The most distinctive residue at this site is a methionine on a hairpin turn, next to the lysine that usually carries biotin in this protein family. The target is a biotin/lipoyl-binding protein from Euryarchaeota, possibly just one domain of it, and the binder is a 75-residue minibinder. All structures and outcomes here are computed, and none has been checked by experiment.

Target sequence: MKKYRVFVDGIEYLVEVEESEFGVYSIKLGEKEAKIRIEEVLDIKRKERGDIERKDIKTERKIEKKPIIRGEGTTLTAPMPGKVIEVIAKRGSEVKLGDPVIILEAMKMKNEISAPVSGIVKEIRVKEGENVDSGDIIAVIG

Starting binder: SPPRISLYRKGRNYVIEIEAGGQRLRVEAPSREILYVYLAAVYMAAKEKGRLSPRMVRVIRRIFEANGVYVEPNN

In silico complex, binder last:
């Protein structure tokens, strides 16, 4: 494994990593271990709410489908500070896994902030034009 | 198309999913700090192996800049 020094908010972490398979990385951080895969994604058009081709590409794993926090939904947060350019999803509407919820402009780059699960939008906590910070709640989906 | 990013809580864990430049990756960790440590580790190792698209490199670097993440080889 190769060793790297990672600093998060000035705190140093010594992490070990190796490519254990093509595109698969095994990580050690003290007693903690992780495995991360970089997957290729086919460009699948979604004119309708079908999810037709995506389910066959193994991006959807039934093993990963466990109950989300019961009664609370899944909390989607801002990955970085930025300005909300557009709010796409509406409270009370249905979204599918991967559907865009907002467009966030950060450091001169537009990013879709997408639904991590399929479900009903319980809350939208941001408005178009609003500035957000990293970790701010954008939406609750359940 | 723009990059697609989800950062969310799953139980006690934090999860980030990034789709950019024809690639997707997912990192799960018990804290945001460790999440970024794992992301930085993968970024360095995958970049060295030439596994990251230019678009994915840019997205990850922006996340690092925005969240005070710095990574270097341990010499």
């Amino acid at each position: 494994m190769k060793k790297y020094r990672v600093f998060v908010d000035g705190i140093e972490y010594l992490v070990e990593v190796e490519e254990s398979e093509f595109g698969v990385y095994s990580i050690k951080l003290g007693e903690k271990e992780a495995k991360i895969r970089i997957e290729e994604v086919l460009d699948i058009k979604r004119k309708e709410r079908g999810d037709i081709e995506r389910k066959d590409i193994k991006t959807e794993r039934k093993i990963e489908k466990k109950p989300i926090i019961r009664g609370e939904g899944t909390t989607l947060t801002a990955p970085m500070p930025g300005k909300v350019i557009e709010v796409i999803a509406k409270r009370g509407s249905e979204v599918k896994l991967g559907d865009p919820v907002i467009i966030l402009e950060a450091m001169k780059m537009k990013n879709e902030i997408s639904a991590p699960v399929s479900g009903i939008v319980k809350e939208i906590r941001v408005k178009e034009g609003e500035n957000v910070d990293s970790g701010d709640i954008i939406a609750v989906i359940g | 198309s723009p990059p697609r990013i989800s950062l969310y809580r799953k139980g006690r864990n934090y999860v980030i999913e990034i789709e950019a430049g024809g690639q997707r990756l997912r990192v799960e960790a018990p804290s945001r700090e460790i999440l970024y440590v794992y992301l930085a580790a993968v970024y360095m190792a995958a970049k060295e192996k030439g596994r990251l698209s230019p678009r994915m490199v840019r997205v990850i670097r922006r996340i690092f800049e925005a969240n005070g993440v710095y990574v270097e080889p341990n010499n």

That methionine is target Met109, which lies with Met80 and Met107 against the binder's second helix. The binder's first helix covers a hydrophobic sheet running through target Val6, Val15 and Ile27, and three binder strands pair with target strand edges. Every edit is in the binder, and each mutant is compared with the parent, the best design so far.

## Mutant 1

Arg9Glu with Met44Phe scores above the starting design and becomes the parent. On the binder's first strand, Arg9 only grazes the target, whereas Glu9 forms a backbone hydrogen bond with target Thr75, extending the strand pairing. In the first helix, Phe44 lies against target Tyr4 as the methionine did, now ring against ring. Either edit could account for the gain.

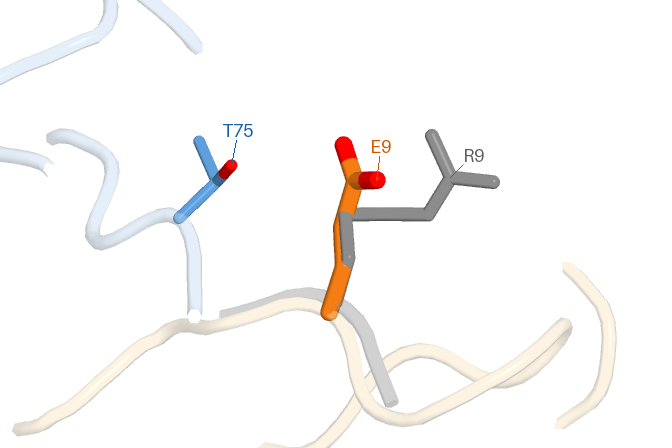
Arg9Glu beside target Thr75, with the old side chain gray, the new one orange and target residues blue. Here and below, any dashes link polar atoms that lie close in one sampled model; some don't hold up in repeat predictions, and the text doesn't count them.

## Mutant 2

Phe44Tyr and Asn74Leu leave predicted affinity about the same. Tyr44 keeps the contact with target Tyr4. Near the binder's C-terminus, Leu74 trades a hydrogen bond to the backbone of target Lys3 for nonpolar contact with Lys3, Arg5 and Leu14, possibly an even exchange.

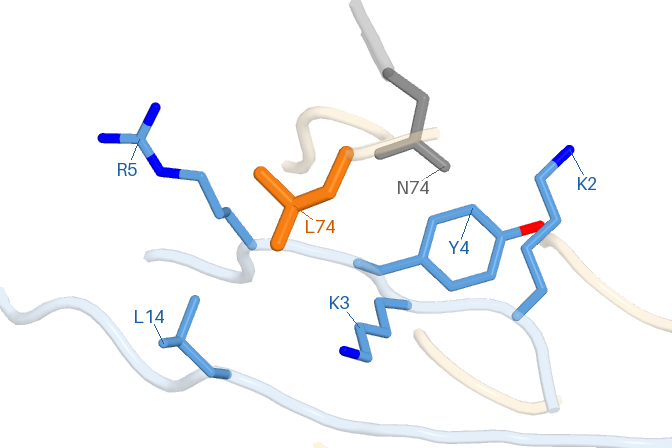
Asn74Leu near target Lys3, Arg5 and Leu14.

## Mutant 3

With Ser6Leu, Arg24Asn, Ala41Ile and Arg62Met, the modelled interaction gets weaker. Leu6 cannot make serine's hydrogen bond to target Ser114, and neighbouring binder Leu7 loses its backbone bonds to target Thr77. Asn24 gives up a salt bridge with target Glu39. Ile41 adds contact with target Tyr4, and Met62 with target Met80 and Ala106. The disturbed first strand is a plausible cause, though no edit is tested alone.

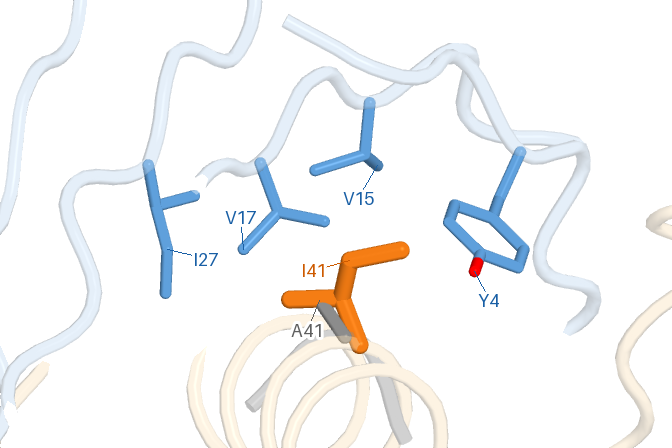
Ala41Ile among target Tyr4, Val15, Val17 and Ile27.

## Mutant 4

Pro2Ala, Ser6Ala, Glu48Gln and Arg51Glu together score level with the parent. Ala2 and Ala6 largely lose touch with target Glu112 and Ser114. Gln48 replaces a salt bridge to target Lys2 with hydrogen bonds to Lys2 and Tyr4. Glu51 faces target Glu19 with a like charge where arginine made a salt bridge, but hydrogen-bonds to target Tyr25. The original salt bridges appear replaceable.

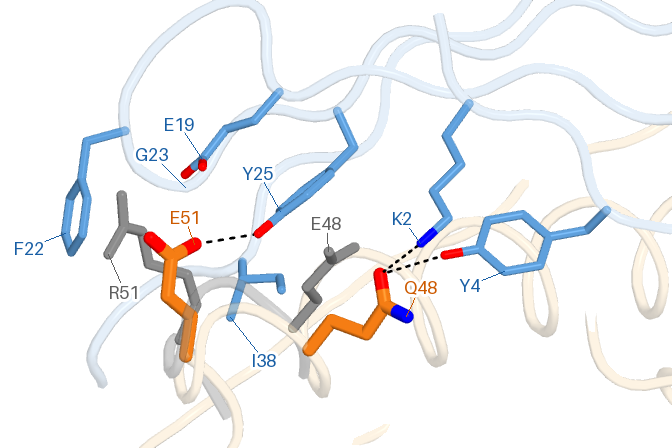
Arg51Glu and Glu48Gln near target Lys2, Tyr4, Glu19 and Tyr25.

## Mutant 5

Arg51Leu plus Val71Phe is expected to leave affinity essentially unchanged. Leu51, in the loop after the first helix, keeps contact with target Phe22 without the salt bridge to Glu19. On the fourth strand, Phe71 only brushes the target, where valine rested on target Tyr4 and Val6. The contacts don't explain why these losses cost nothing.

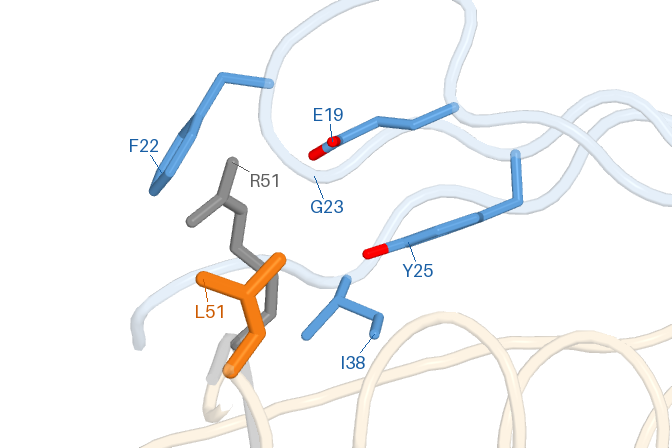
Arg51Leu near target Glu19 and Phe22.

## Mutant 6

Predicted affinity increases with Arg62Met and Asn74Asp, and both carry forward. Arg62, on the second helix, already touches target Met107 and Met109; Met62 also reaches Met80, Ala106 and Asn111. A flexible, uncharged side chain should suit this methionine-rich patch. Asp74 rests against target Lys3, where its charge may help, though no salt bridge appears.

Arg62Met was also in mutant 3, so any benefit it brings can be outweighed by other edits.

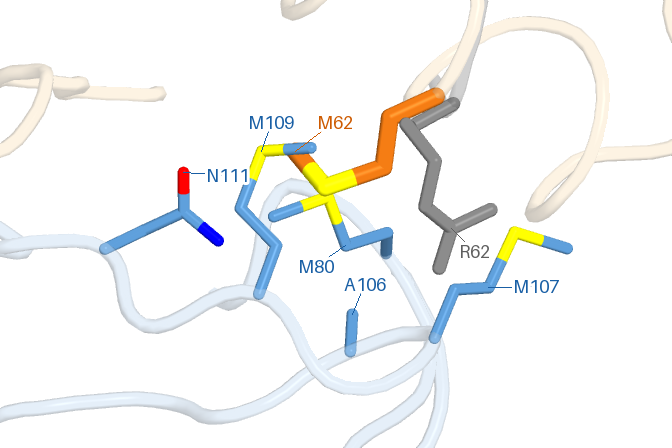
Arg62Met among target Met80, Ala106, Met107, Met109 and Asn111.

## Mutant 7

The pair Ile5Val and Phe44Trp scores below the parent. Val5 keeps the first strand's backbone bonds and its contact with target Pro79, but the shorter side chain no longer reaches target Asn111. Trp44 gains no partner beyond target Tyr4. Lost packing at position 5 or excess bulk at 44 could be responsible.

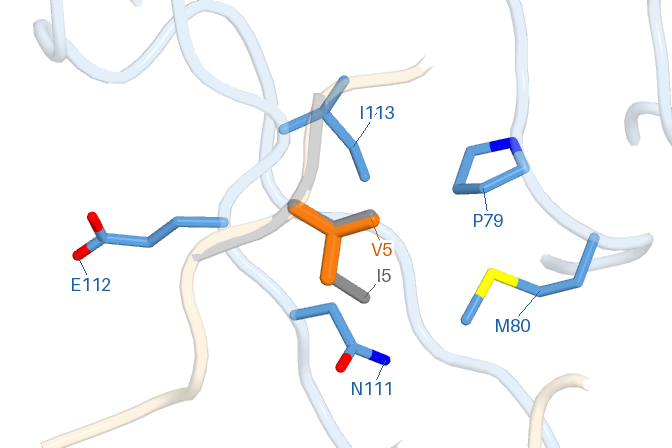
Ile5Val near target Pro79 and Asn111.

## Mutant 8

Glu48Gln and Arg51Asn make no real difference to the modelled interaction. Gln48 again hydrogen-bonds to target Lys2 and Tyr4, and Asn51 to target Glu19 and Tyr25. Both original salt bridges go, while binder Lys49 forms one with target Glu19. Neutral polar groups seem to serve as well as charges here.

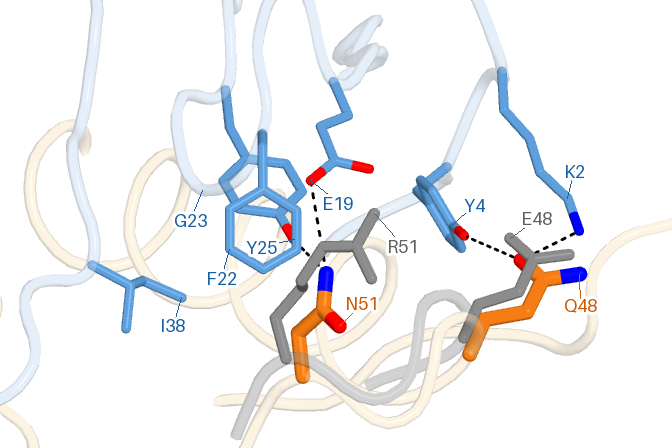
Arg51Asn and Glu48Gln with target Lys2, Tyr4, Glu19 and Tyr25.

## Mutant 9

For Ser1Pro, Glu19Gln, Arg24Leu and Val42Met, predicted affinity holds steady. Position 1 has no lasting target contact either way, and Gln19 stays against target Val41. Leu24 loses the salt bridge to target Glu39 but keeps the backbone bond, suggesting that the third strand depends more on its pairing than on this charge. Met42 remains on hydrophobic surface, exchanging target Ile27 for Ile38.

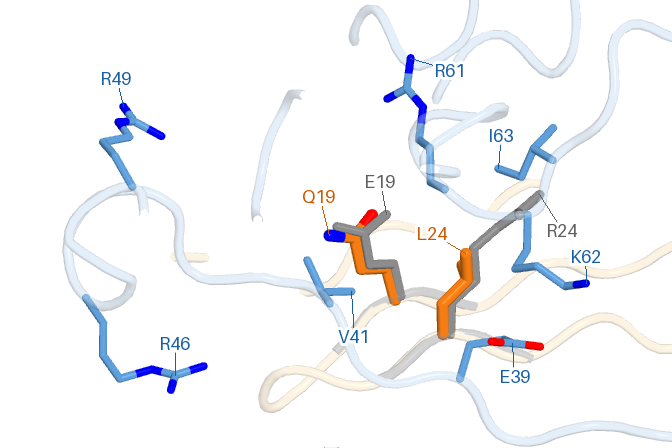
Arg24Leu and Glu19Gln near target Glu39 and Val41.

## Mutant 10

Combining Arg4Leu, Ile16Val, Tyr36Leu and Glu65Val is expected to reduce affinity. Leu4 still touches target Glu112 but cannot form arginine's salt bridge. Leu36 keeps target Val8 while dropping tyrosine's hydrogen bonds to target Ser134 and the Pro79 backbone. Val16 loses a faint contact with Pro79, and Val65 stays on target Met107. Any of several small losses could contribute.

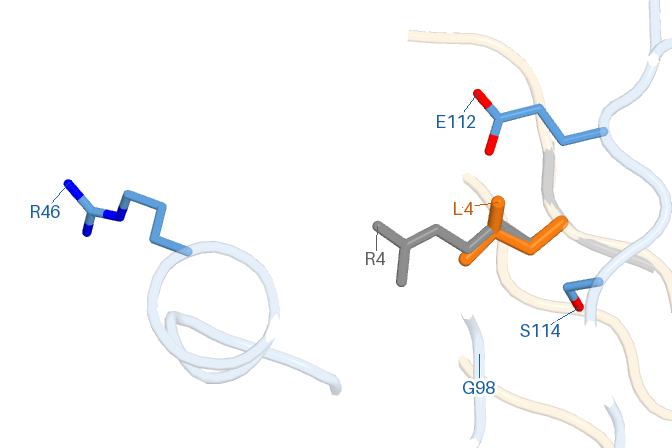
Arg4Leu near target Glu112 and Ser114.

## Mutant 11

Glu19Gln with Asp74Ile scores on a par with the parent. Gln19 keeps target Val41, while Ile74 spreads from target Lys3 onto Tyr4 and Arg5. As with leucine earlier, more nonpolar contact at this tail position brings no evident benefit.

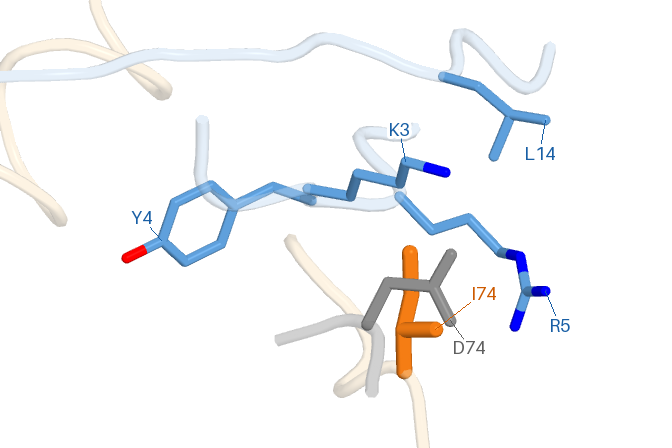
Asp74Ile beside target Lys3, Tyr4 and Arg5.

## Mutant 12

The modelled interaction is about as strong after Leu7His, Gln23Leu, Arg51His and Glu72Leu. His7 preserves the backbone bonds to target Thr77 and the Pro79 contact, adding a side-chain hydrogen bond to Thr77 and contact with Ala78. Leu23 extends from target Ile38 to Glu40. His51 swaps the salt bridge with target Glu19 for a hydrogen bond to Tyr25. Leu72 loses its salt bridge to target Arg5 but stays paired with its backbone. Gains and losses may cancel.

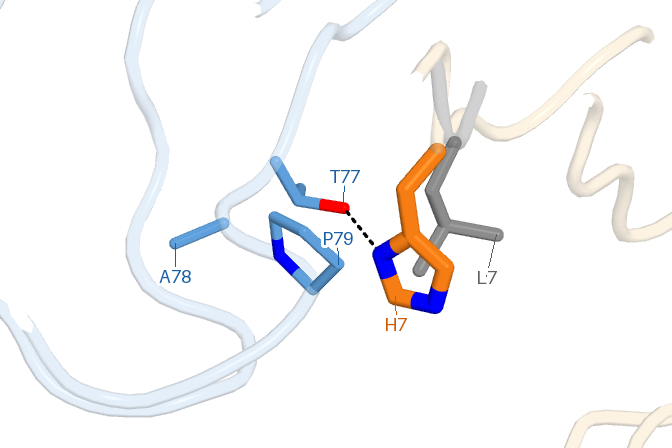
Leu7His beside target Thr77, Ala78 and Pro79.

## Mutant 13

Predicted affinity decreases with Arg26Tyr, Val27Asn, Val42Ser and Leu52Tyr. Asn27 and Ser42 put polar groups against target Ile36, where valines sat, and Ser42 no longer reaches target Ile27. Tyr26 finds target Arg61, and Tyr52 keeps target Ile38. The likeliest cost is burying polar side chains on a greasy surface; methionine at 42 was tolerated in mutant 9.

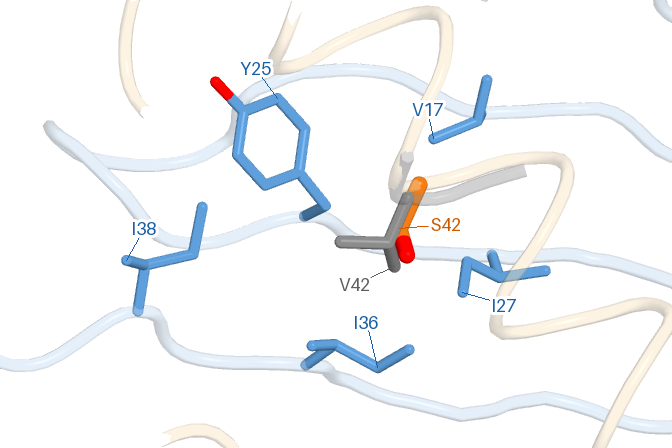
Val42Ser among target Tyr25, Ile27 and Ile36.

## Mutant 14

Arg4Lys and Phe44Tyr score about the same as the parent. Lys4 stays against target Glu112 without the salt bridge, and Tyr44 again lies on target Tyr4. This suggests that losing the same salt bridge does not by itself explain mutant 10.

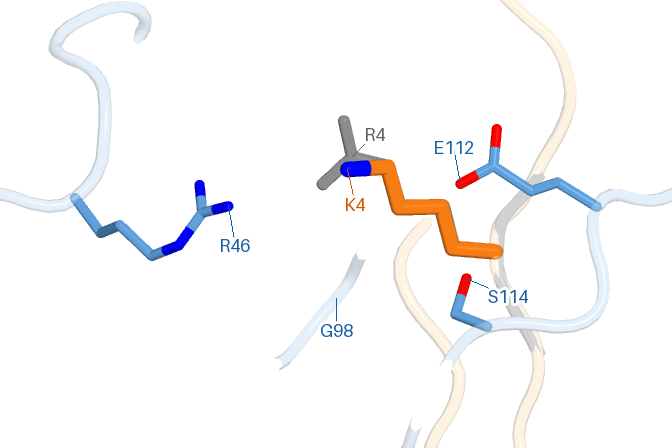
Arg4Lys near target Glu112.

## Mutant 15

With Gly22Ser and Phe44Gln, predicted affinity hardly moves. Ser22 keeps the loop's backbone bond to target Val41. Gln44 still lies against target Tyr4, which also picks up contacts from binder Ala45 and Glu48. An aromatic ring therefore seems optional at 44, and Met44Phe cannot be assumed to explain the gain in mutant 1.

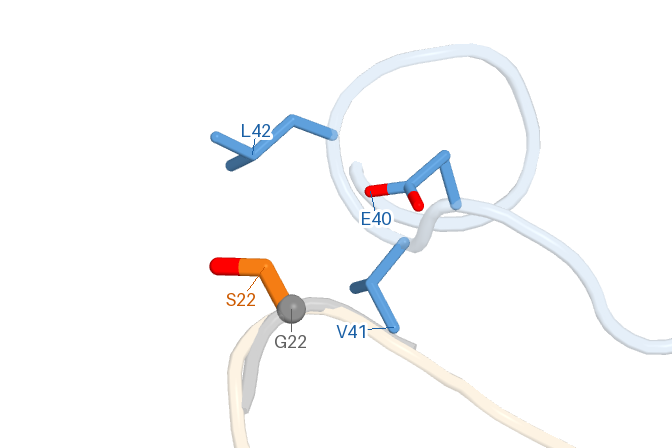
Gly22Ser beside target Glu40, Val41 and Leu42.

## Mutant 16

Ser6Leu and Val71Ile make the modelled interaction much weaker. Leu6 presses against target Ile113 and Ser114, which serine at most grazed in this parent, and binder Ile5 loses its backbone pairing with target Glu112 and Ser114. Ile71 keeps target Val6 but loses Tyr4.

Both Ser6Leu mutants lose first-strand backbone bonds, whereas alanine at 6 and phenylalanine at 71 were tolerated. The reasonable inference is that leucine is too bulky at 6 and pries the strands apart.

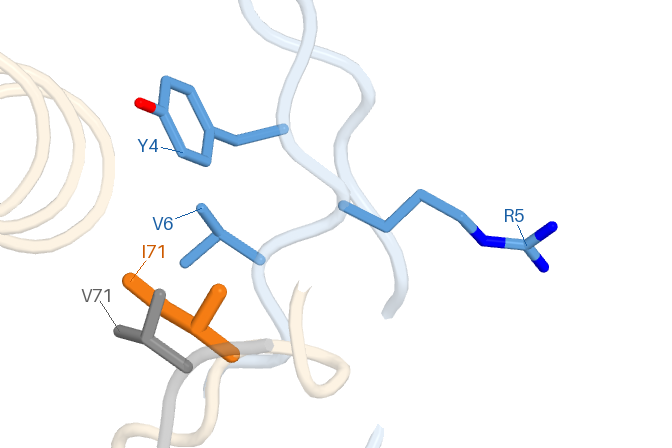
Val71Ile near target Tyr4, Arg5 and Val6.

## Mutant 17

The set Tyr36Arg, Tyr38Asp, Leu52Asp and Pro73Asp scores far below the parent. In the first helix, Asp38 keeps only target Ile27 from tyrosine's footprint on Ile27, Leu29 and Ala34. Arg36 sits on target Val8 without tyrosine's hydrogen bonds, and Asp52 lets go of target Ile38. Asp73 gains a salt bridge with target Lys2. That probably cannot repay the cost of stripping water from charged groups placed against hydrophobic surface.

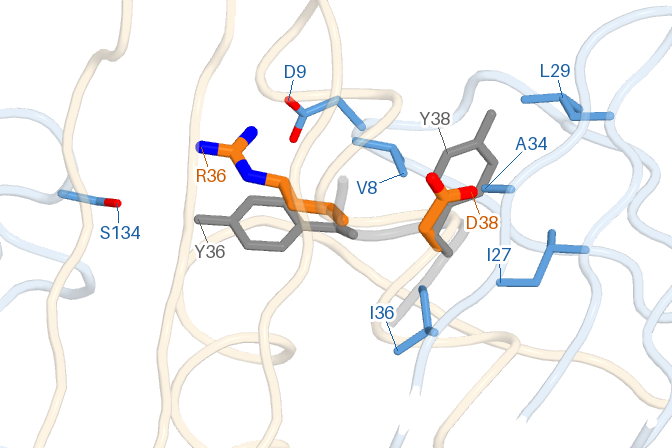
Tyr38Asp and Tyr36Arg near target Val8, Ile27, Leu29 and Ala34.

## Mutant 18

Together, Pro2Tyr, Tyr36Phe, Ala66Met and Gly68Asn are expected to enhance affinity, and this mutant becomes the parent. Tyr2 covers target Ile103, Lys110, Asn111 and Glu112, where proline touched only Glu112. Met66 extends alanine's contact with target Met80 to Pro81, Ala106 and Met107, filling more of the methionine patch. Asn68 hydrogen-bonds to target Asp9 through both backbone and side chain, where glycine made only glancing contact.

Phe36 keeps target Val8 and gives up the hydroxyl's hydrogen bonds, while binder Arg32 gains bonds to target Thr77 and Ala78. The hydroxyl thus looks dispensable, though the credit cannot be divided among the edits.

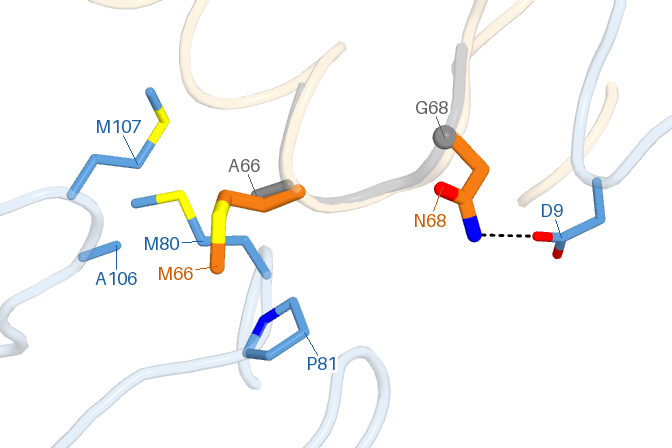
Ala66Met and Gly68Asn with target Asp9, Met80, Pro81, Ala106 and Met107.

## Mutant 19

Glu9Phe and Glu65Ser bring no clear change in predicted affinity, so the parent stays. Phe9 keeps the backbone bond to target Thr75 and adds contact with Thr77, while Ser65 mostly withdraws from target Met107. The pairing at position 9 evidently does not need a negative charge.

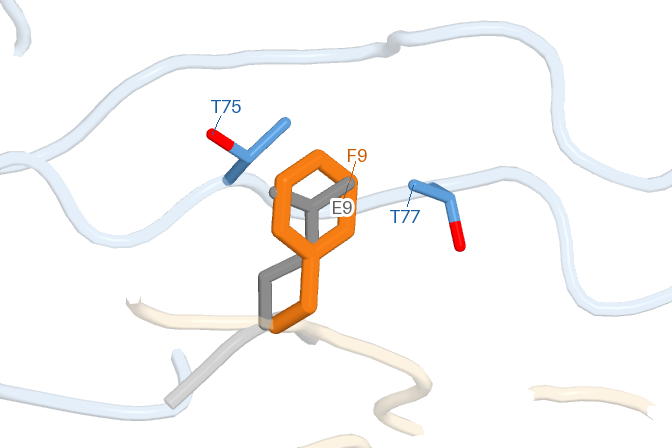
Glu9Phe beside target Thr75 and Thr77.

## What this target wants

The best design is mutant 18, which scores far above the start and has a confidently predicted interface. It carries Pro2Tyr, Arg9Glu, Tyr36Phe, Met44Phe, Arg62Met, Ala66Met, Gly68Asn and Asn74Asp.

Final binder: SYPRISLYEKGRNYVIEIEAGGQRLRVEAPSREILFVYLAAVYFAAKEKGRLSPRMVRVIRMIFEMNNVYVEPDN

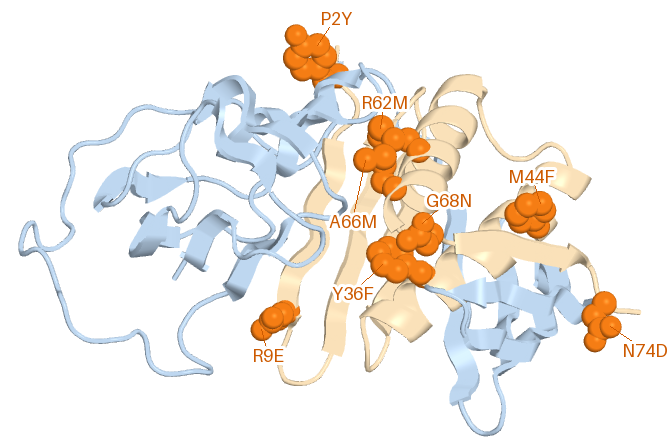
The whole final complex, with the target pale blue, the binder pale orange and side chains that differ from the start as orange spheres.

The predictions favor intact strand pairing, particularly binder residues 3 to 9 along target Glu112, Ser114, Thr77 and Thr75. That strand does best with a small residue at 6, isoleucine at 5 and a large aromatic at 2. Binder residues 22 and 24 pair with target Val41 and Glu39, and residues 70 and 72 with target Phe7 and Arg5.

They also favor nonpolar cover for two surfaces. Methionines at binder 62 and 66 suit the patch around target Met80, Met107 and Met109. The hydrophobic sheet is served by aromatics at binder 36 and 38 and aliphatic residues at 27, 37, 41, 42 and 52. At the margin, asparagine at binder 68 adds hydrogen bonds to target Asp9. These preferences come from grouped edits, so each remains an inference.

Binder positions 48, 51 and 74 accept varied side chains, as does 44 with the possible exception of tryptophan, and individual salt bridges seem to matter little. What the predictions disfavor is bulk at binder position 6, and polar or charged replacements at 27, 36, 38, 42 and 52, where the binder meets the target's hydrophobic face.